How does a binder hold a surface made partly of strands, with their polar backbone groups, and partly of helices and loops that mix oily and polar side chains? That is the problem posed by this site on the toxin co-regulated pilus biosynthesis protein Q C-terminal domain-containing protein from Oxalobacteraceae.

The target sequence: MPPAPVKAAPPPLPTWEILPRDRSVRTALERWTASAGWQLSWELAVDYPVVARTSISGTFETAVEAVAQSLERAEVPVKAVMYRGNRVLRIVAKGSE

The starting binder, a nanobody: QVQLVESGGGLVQAGGSLRLSCAASGFNFRYFEMAWYRQAPGKEREWVAAISGDGSSTKYADSVKGRFTISRDNAKNTVYLQMNSLKPEDTAVYYCYVNALEEYWGQGTQVTVSA

Numbering runs sequentially along each chain and follows no antibody scheme. Every structure and effect here is computed, and none has been confirmed by experiment.

At the start, the binder's CDR1 loop lies along target T54 to S57, CDR2 reaches target P12 and L13, and CDR3 sits between target A52 and the helix carrying S70 and L71. Each mutant is made from the template, the best design so far, and compared with it.

Is binding up, down or flat after Y31W+S52E?

Flat, by prediction. In CDR1, W31 keeps tyrosine's backbone hydrogen bond with target S57 and extends its packing from target T62 and A66 to E65 and Q69. In CDR2, S52 only grazes target S57, whereas E52 rests on target T15 and hydrogen-bonds to S55. However, binder F32 loses contact with target T54 and A66, which may cancel these gains. The template stays.

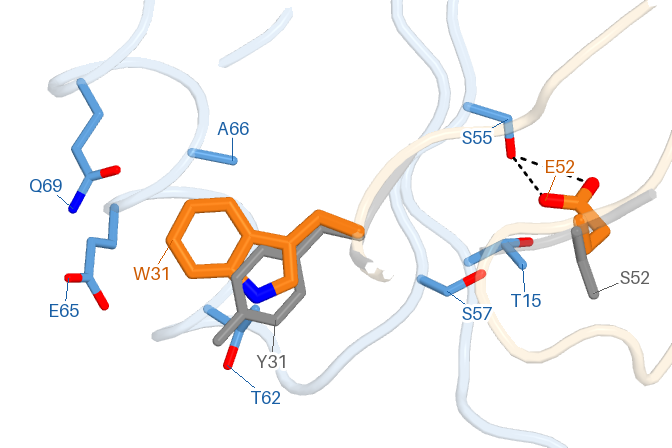
Y31W+S52E is shown with old side chains in gray, new ones in orange, and target residues including T15, S55, E65 and Q69 in blue. Here and below, any dashes link polar atoms that lie close in one sampled model; the text counts only contacts that most of the models share.

Does F32Y+G53D make a better or a worse binder?

A far worse one in the prediction, with no reliable placement on the target. The template's F32 lies against target T54, I56 and A66, and its G53 backbone bonds to target S57. An added hydroxyl or a charged side chain could crowd these spots, but either substitution might be responsible.

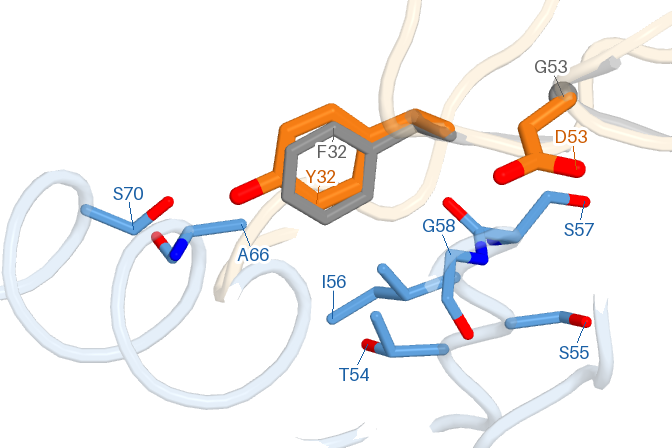
F32Y+G53D is laid onto the template's pose beside target T54, I56, S57 and A66.

Does Y31K bind more tightly or more loosely than the template?

Much more loosely, as modelled. Lysine keeps neither tyrosine's backbone bond with target S57 nor its packing on T62 and A66. The binder shifts, losing contacts with target P12, L13 and T54. A flexible, positive side chain seems to unsettle this part of CDR1, though the contacts do not show why.

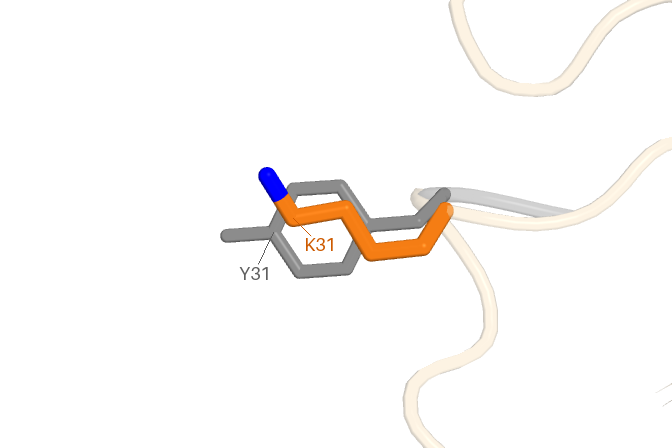
Y31K is shown with the old binder laid onto the new pose and no target residue near enough to draw.

What happens to binding in the S52N+N99S+E102R mutant?

It is predicted to go up, and this becomes the template. In CDR3, S99 gives up asparagine's packing on target A52 to T54 and its bond to A52, keeps hydrogen bonds to R53 and T54, and adds one from its own backbone to T54. The pose shifts, and the backbone of binder L101 also bonds to target T54, while CDR2 loses some contacts. Binder N52, like serine, only brushes target S57, and R102 grazes target V51 where glutamate had no steady contact. The smaller residue at 99 may let CDR3 settle against the strand, but this mutant alone cannot assign credit.

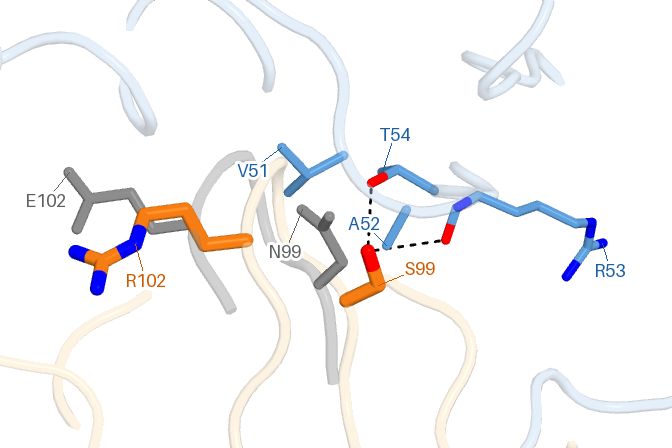
N99S and E102R are shown with target V51, A52, R53 and T54.

Is Y31L+E33Q likely to strengthen binding?

No, it is predicted to be neutral, and neither substitution is kept. Binder L31 still touches target T62 but leaves A66, Q33 loses glutamate's salt bridge to target R53, and binder N28 loses its bond to target Q69. Both substituted positions keep their backbone bonds with target S57 and S55, which suggests that this pairing matters more than the lost contacts.

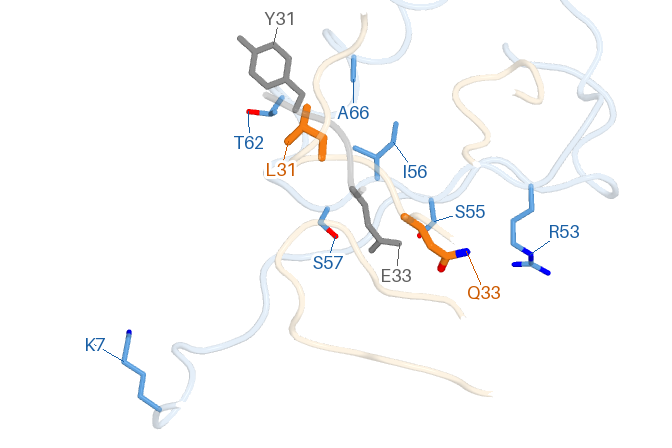
Y31L+E33Q is shown with target R53, S55, S57, T62 and A66.

Compared with the template, does D54M improve binding?

No, computed binding is on a par. In CDR2, aspartate only skims target L13 and S57, while methionine rests against L13. The two oily side chains suit each other, but the contact apparently adds little, and D54 stays.

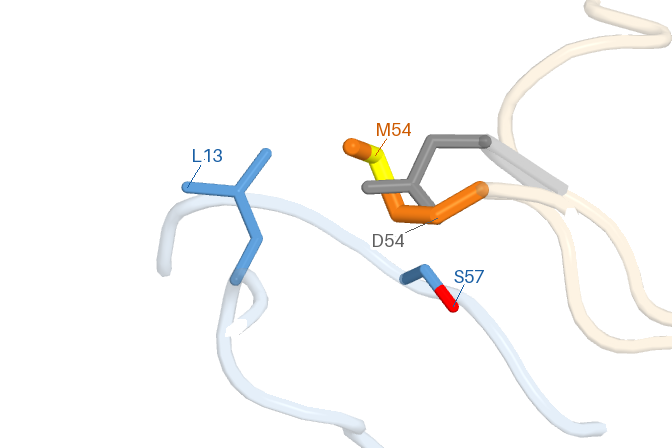
D54M is shown with target L13 and S57.

After N52T+S99D+A100I, is binding up, down or flat?

Far down in the prediction, which finds no convincing complex. In the template, N52 and A100 hardly touch the target, whereas S99 hydrogen-bonds to target T54 and the R53 backbone. Aspartate cannot donate a hydrogen bond as serine's hydroxyl does, making it a plausible culprit, although it is not tested alone here.

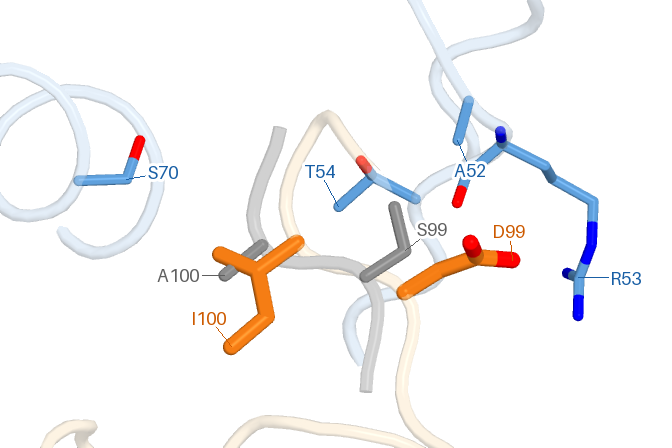
S99D and A100I are shown with target A52, R53, T54 and S70.

Is the binder better or worse with N28T?

Better, by prediction, and T28 joins the template. This CDR1 position hydrogen-bonds to target Q69 both before and after. Elsewhere, binder D54 regains its bond to the backbone of target L13. Branched threonine may steady the loop, but its own contact does not explain the gain.

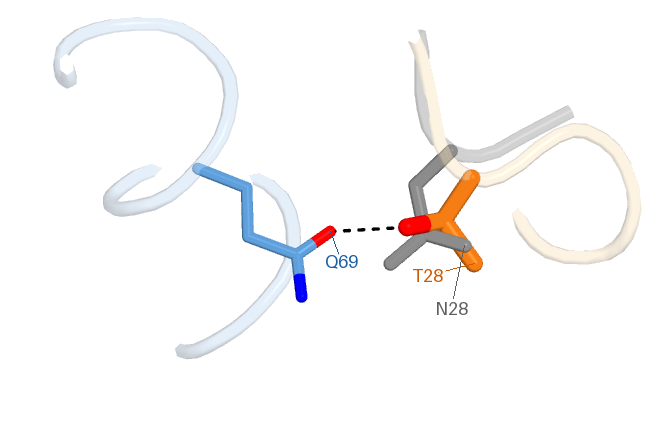
N28T is shown with target Q69.

Does N52D+L101N hold the target more tightly or more loosely?

Far more loosely, the model predicts, and no dependable pose emerges. Binder N52 is marginal to the interface, but L101 in CDR3 nestles among target I18, V25, S70 and L71. A polar amide probably suits that largely oily pocket poorly, though the new charge at binder position 52 may contribute.

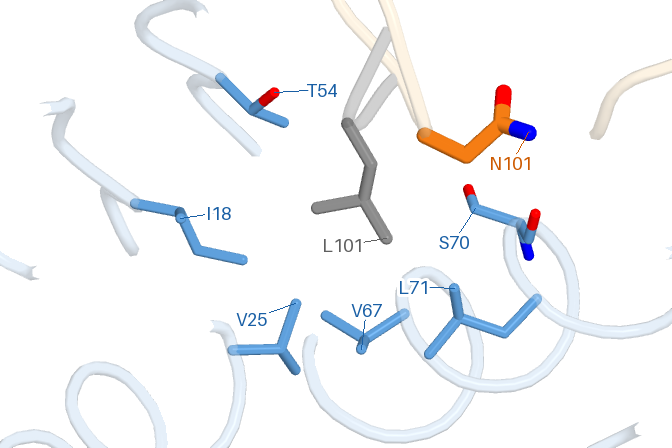
L101N is laid onto the template's pose among target I18, V25, S70 and L71.

What does S99E do to binding?

It is predicted to fall steeply, leaving the binder's position uncertain. Serine fits close against target R53 and T54 and hydrogen-bonds to both. Glutamate is probably too long for that space, and it would bring a negative charge toward backbone oxygens.

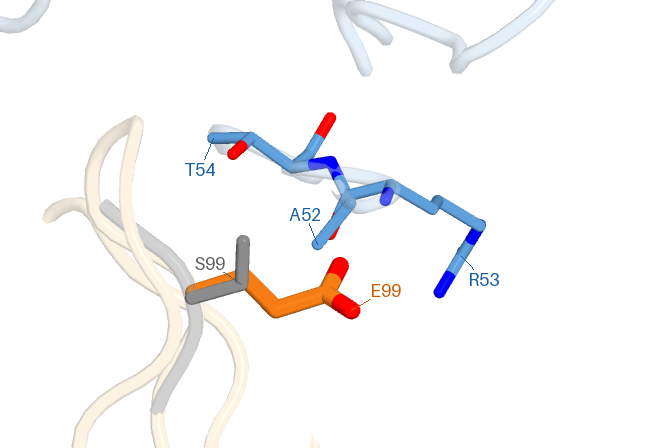
S99E is laid onto the template's pose beside target A52, R53 and T54.

Is L101R likely to strengthen binding?

No, it is expected to weaken it greatly, and no trustworthy pose is found. This substitution isolates the leucine that lies against target I18, V25 and L71. Burying arginine's charge among those hydrocarbon side chains would be costly, so the pocket appears to need a nonpolar occupant.

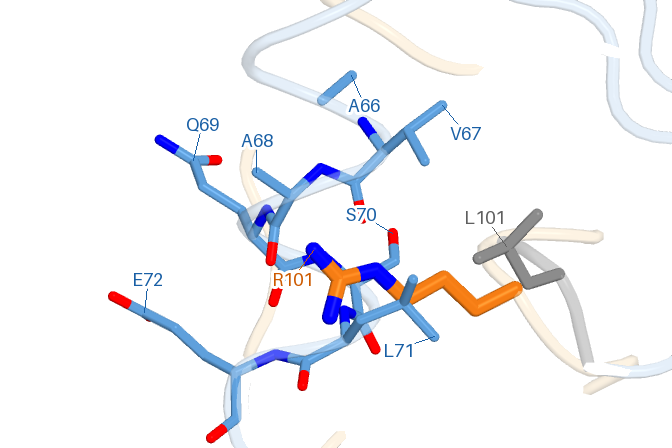
L101R is laid onto the template's pose beside target residues A66 through E72.

Does the S56R version bind better than the template?

No, it is predicted to bind comparably, so S56 stays. Arginine keeps serine's contact with target P12, adds packing on P10, and hydrogen-bonds to the P10 and P11 backbone. At this edge of CDR2, the cost of pinning down a long, well-hydrated side chain may offset the new bonds.

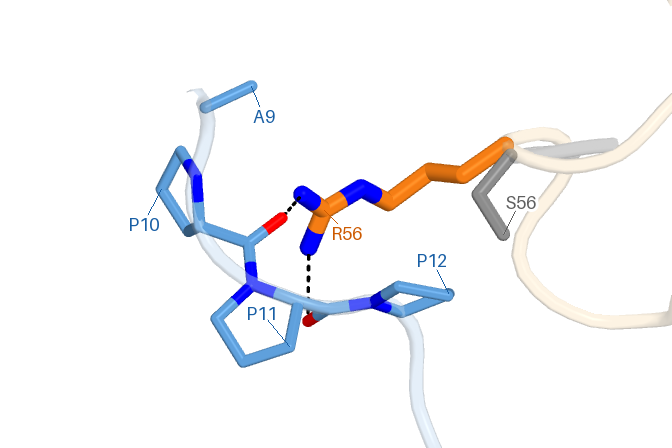
S56R is shown with target A9, P10, P11 and P12.

Does E33D+E103R send binding up, send it down or leave it flat?

Sharply down, as computed. The shorter D33 still touches target S55 but loses both the backbone bond with it and the salt bridge to target R53. In CDR3, R103 stays against target A52 and adds a bond to the V51 backbone. The pose shifts, however, and binder D54 leaves target L13 while S99 loses its backbone bond to target T54. Since the mutant containing E33Q tolerates losing the salt bridge, disturbed backbone pairing is the likelier cause, whichever substitution triggers it.

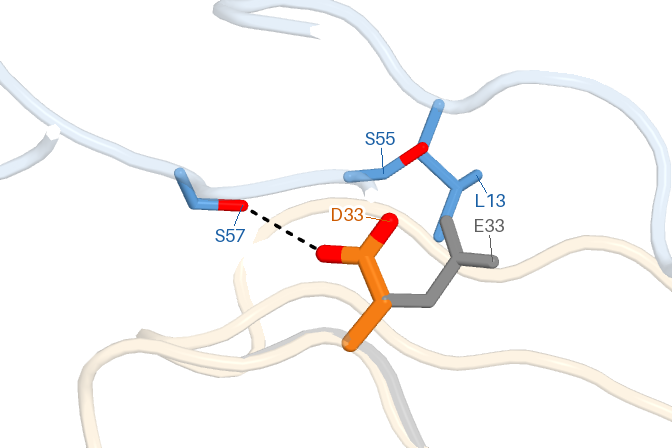
E33D is shown with the old binder laid onto the new pose, near target L13, S55 and S57.

Does S99N make a better or a worse binder?

A far worse one, by prediction. Restoring the starting asparagine brings back packing on target A52 to T54 and a bond to the A52 backbone, but removes the bond from its own backbone to T54. Binder L101 also withdraws from target I18 and V25 toward T54 and V67. The larger residue seems to gain local contacts at the expense of the leucine's seat, which supports a role for N99S in the earlier gain.

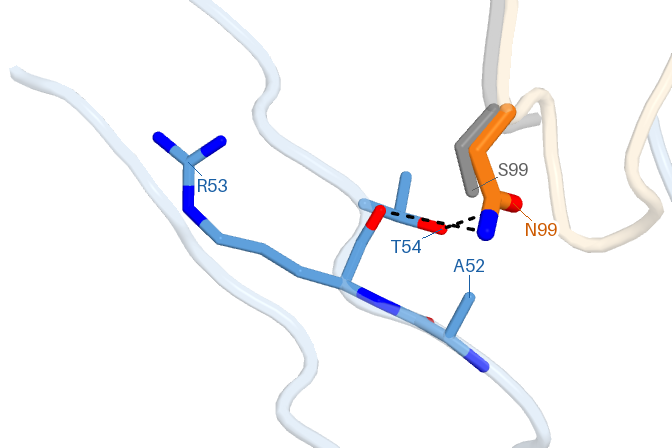
S99N is shown with target A52, R53 and T54.

Is binding tighter or looser with Y31S+A100I?

Tighter, as modelled, and both substitutions enter the template. S31 sheds tyrosine's contacts with target T62, E65 and A66 but keeps the backbone bond with S57. I100, like alanine, only grazes target T54 and S70. The gains appear next door, where binder S99 bonds to the target A52 backbone and L101 pairs backbone to backbone with target V51 and A52. Packing is lost between binder L101 and target S70, and between binder E103 and target A52. Branched isoleucine may favor a strand-like CDR3, though the two effects are not separated.

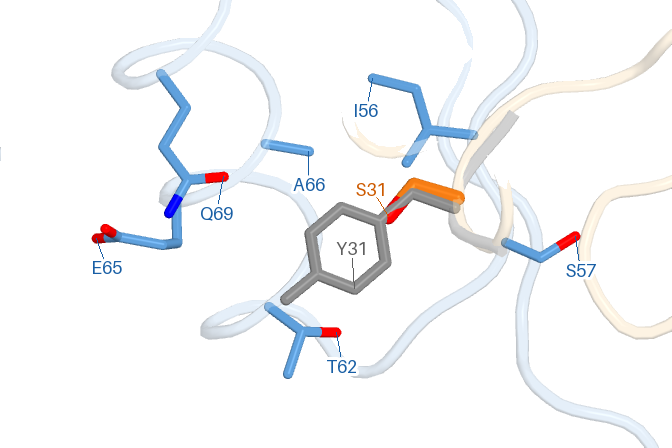
Y31S is shown with target S57, T62, E65 and A66.

What happens to binding with I100N?

It is predicted to go down, so I100 stays. Asparagine forms a hydrogen bond to target S70, which isoleucine scarcely reaches, and binder E103 regains contact with target A52. These added contacts do not explain the decline. Isoleucine may instead help through the shape of the loop.

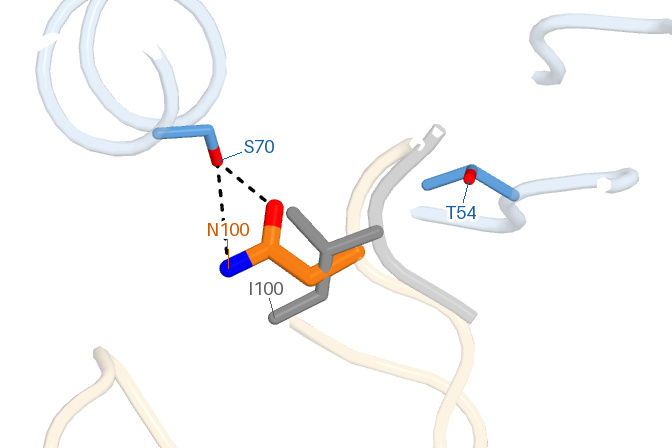
I100N is shown with target T54 and S70.

Is G53S+E103I likely to strengthen binding?

No, the prediction is much weaker binding. S53 hydrogen-bonds to target S57 in place of glycine's backbone bond, and I103 packs against target A52, which glutamate only skims. Binder Q1 and S31 also gain contacts, but E33 loses its backbone pairing and packing with target S55, and D54 its bond to target L13. A side chain at binder position 53 may pry the neighboring loops off the target, as G53D also might, though neither is tested alone.

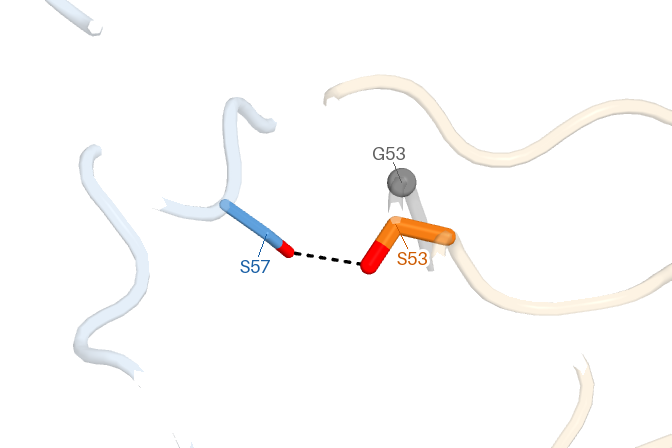
G53S is shown with target S57.

Against the template, does S99D improve binding?

No, predicted binding declines severely, with no credible pose. Serine now bonds to target T54 and the backbone of A52 and R53. Aspartate would probably face backbone oxygens with a negative charge and no hydrogen to donate. Its effect alone suggests that it could also account for the result of N52T+S99D+A100I.

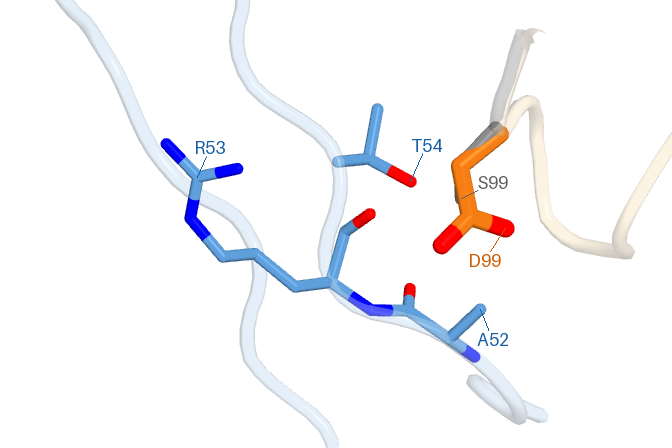
S99D is laid onto the template's pose beside target A52, R53 and T54.

With S31 and I100 in place, is binding up, down or flat after S99N?

Far down, by prediction, and this time the binder cannot be placed with confidence. Asparagine can donate hydrogen bonds, so its bulk is the likelier reason that it cannot replace serine against target A52 to T54.

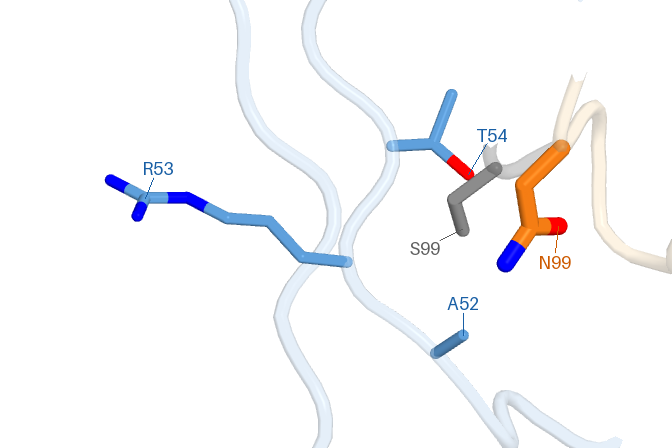
S99N is shown beside target A52, R53 and T54.

The best design overall carries N28T+Y31S+S52N+N99S+A100I+E102R. It has a confidently modelled interface and is predicted to bind far better than the start.

Its sequence: QVQLVESGGGLVQAGGSLRLSCAASGFTFRSFEMAWYRQAPGKEREWVAAINGDGSSTKYADSVKGRFTISRDNAKNTVYLQMNSLKPEDTAVYYCYVSILREYWGQGTQVTVSA

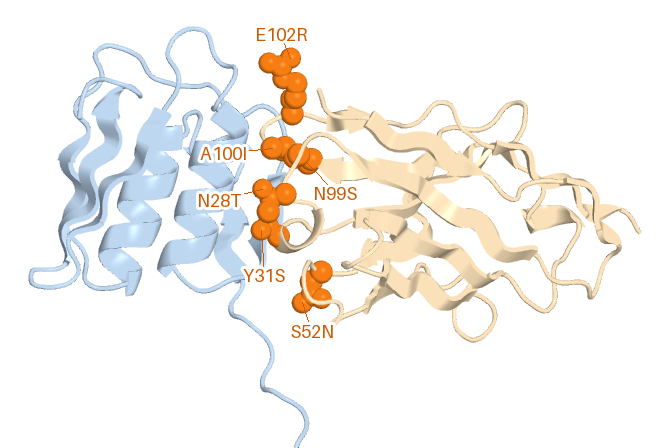
The whole final complex is shown with the target in pale blue, the binder in pale orange, and side chains that differ from the start as orange spheres.

What, then, does this target want from a binder?

The predictions favor backbone pairing along target V51 to S57, anchored by an oily side chain. In CDR3, that means leucine at 101 against target I18, V25 and L71, a small hydrogen-bonding serine at 99, and isoleucine over asparagine at 100. In CDR1, positions 31 and 33 pair with the backbone of target S57 and S55, and their side chains seem able to vary while that pairing survives. Binder F32 supplies aromatic packing between them, threonine is favored at 28 opposite target Q69, and glycine is the safest choice at 53 in CDR2.

The predictions disfavor larger or acidic residues at binder position 99, polar or charged ones at 101, lysine at 31, and possibly aspartate at 33. Extra contacts from binder positions 54 and 56 bring no clear benefit, and new contacts are a poor trade when they cost the backbone pairing or the leucine's place in its pocket.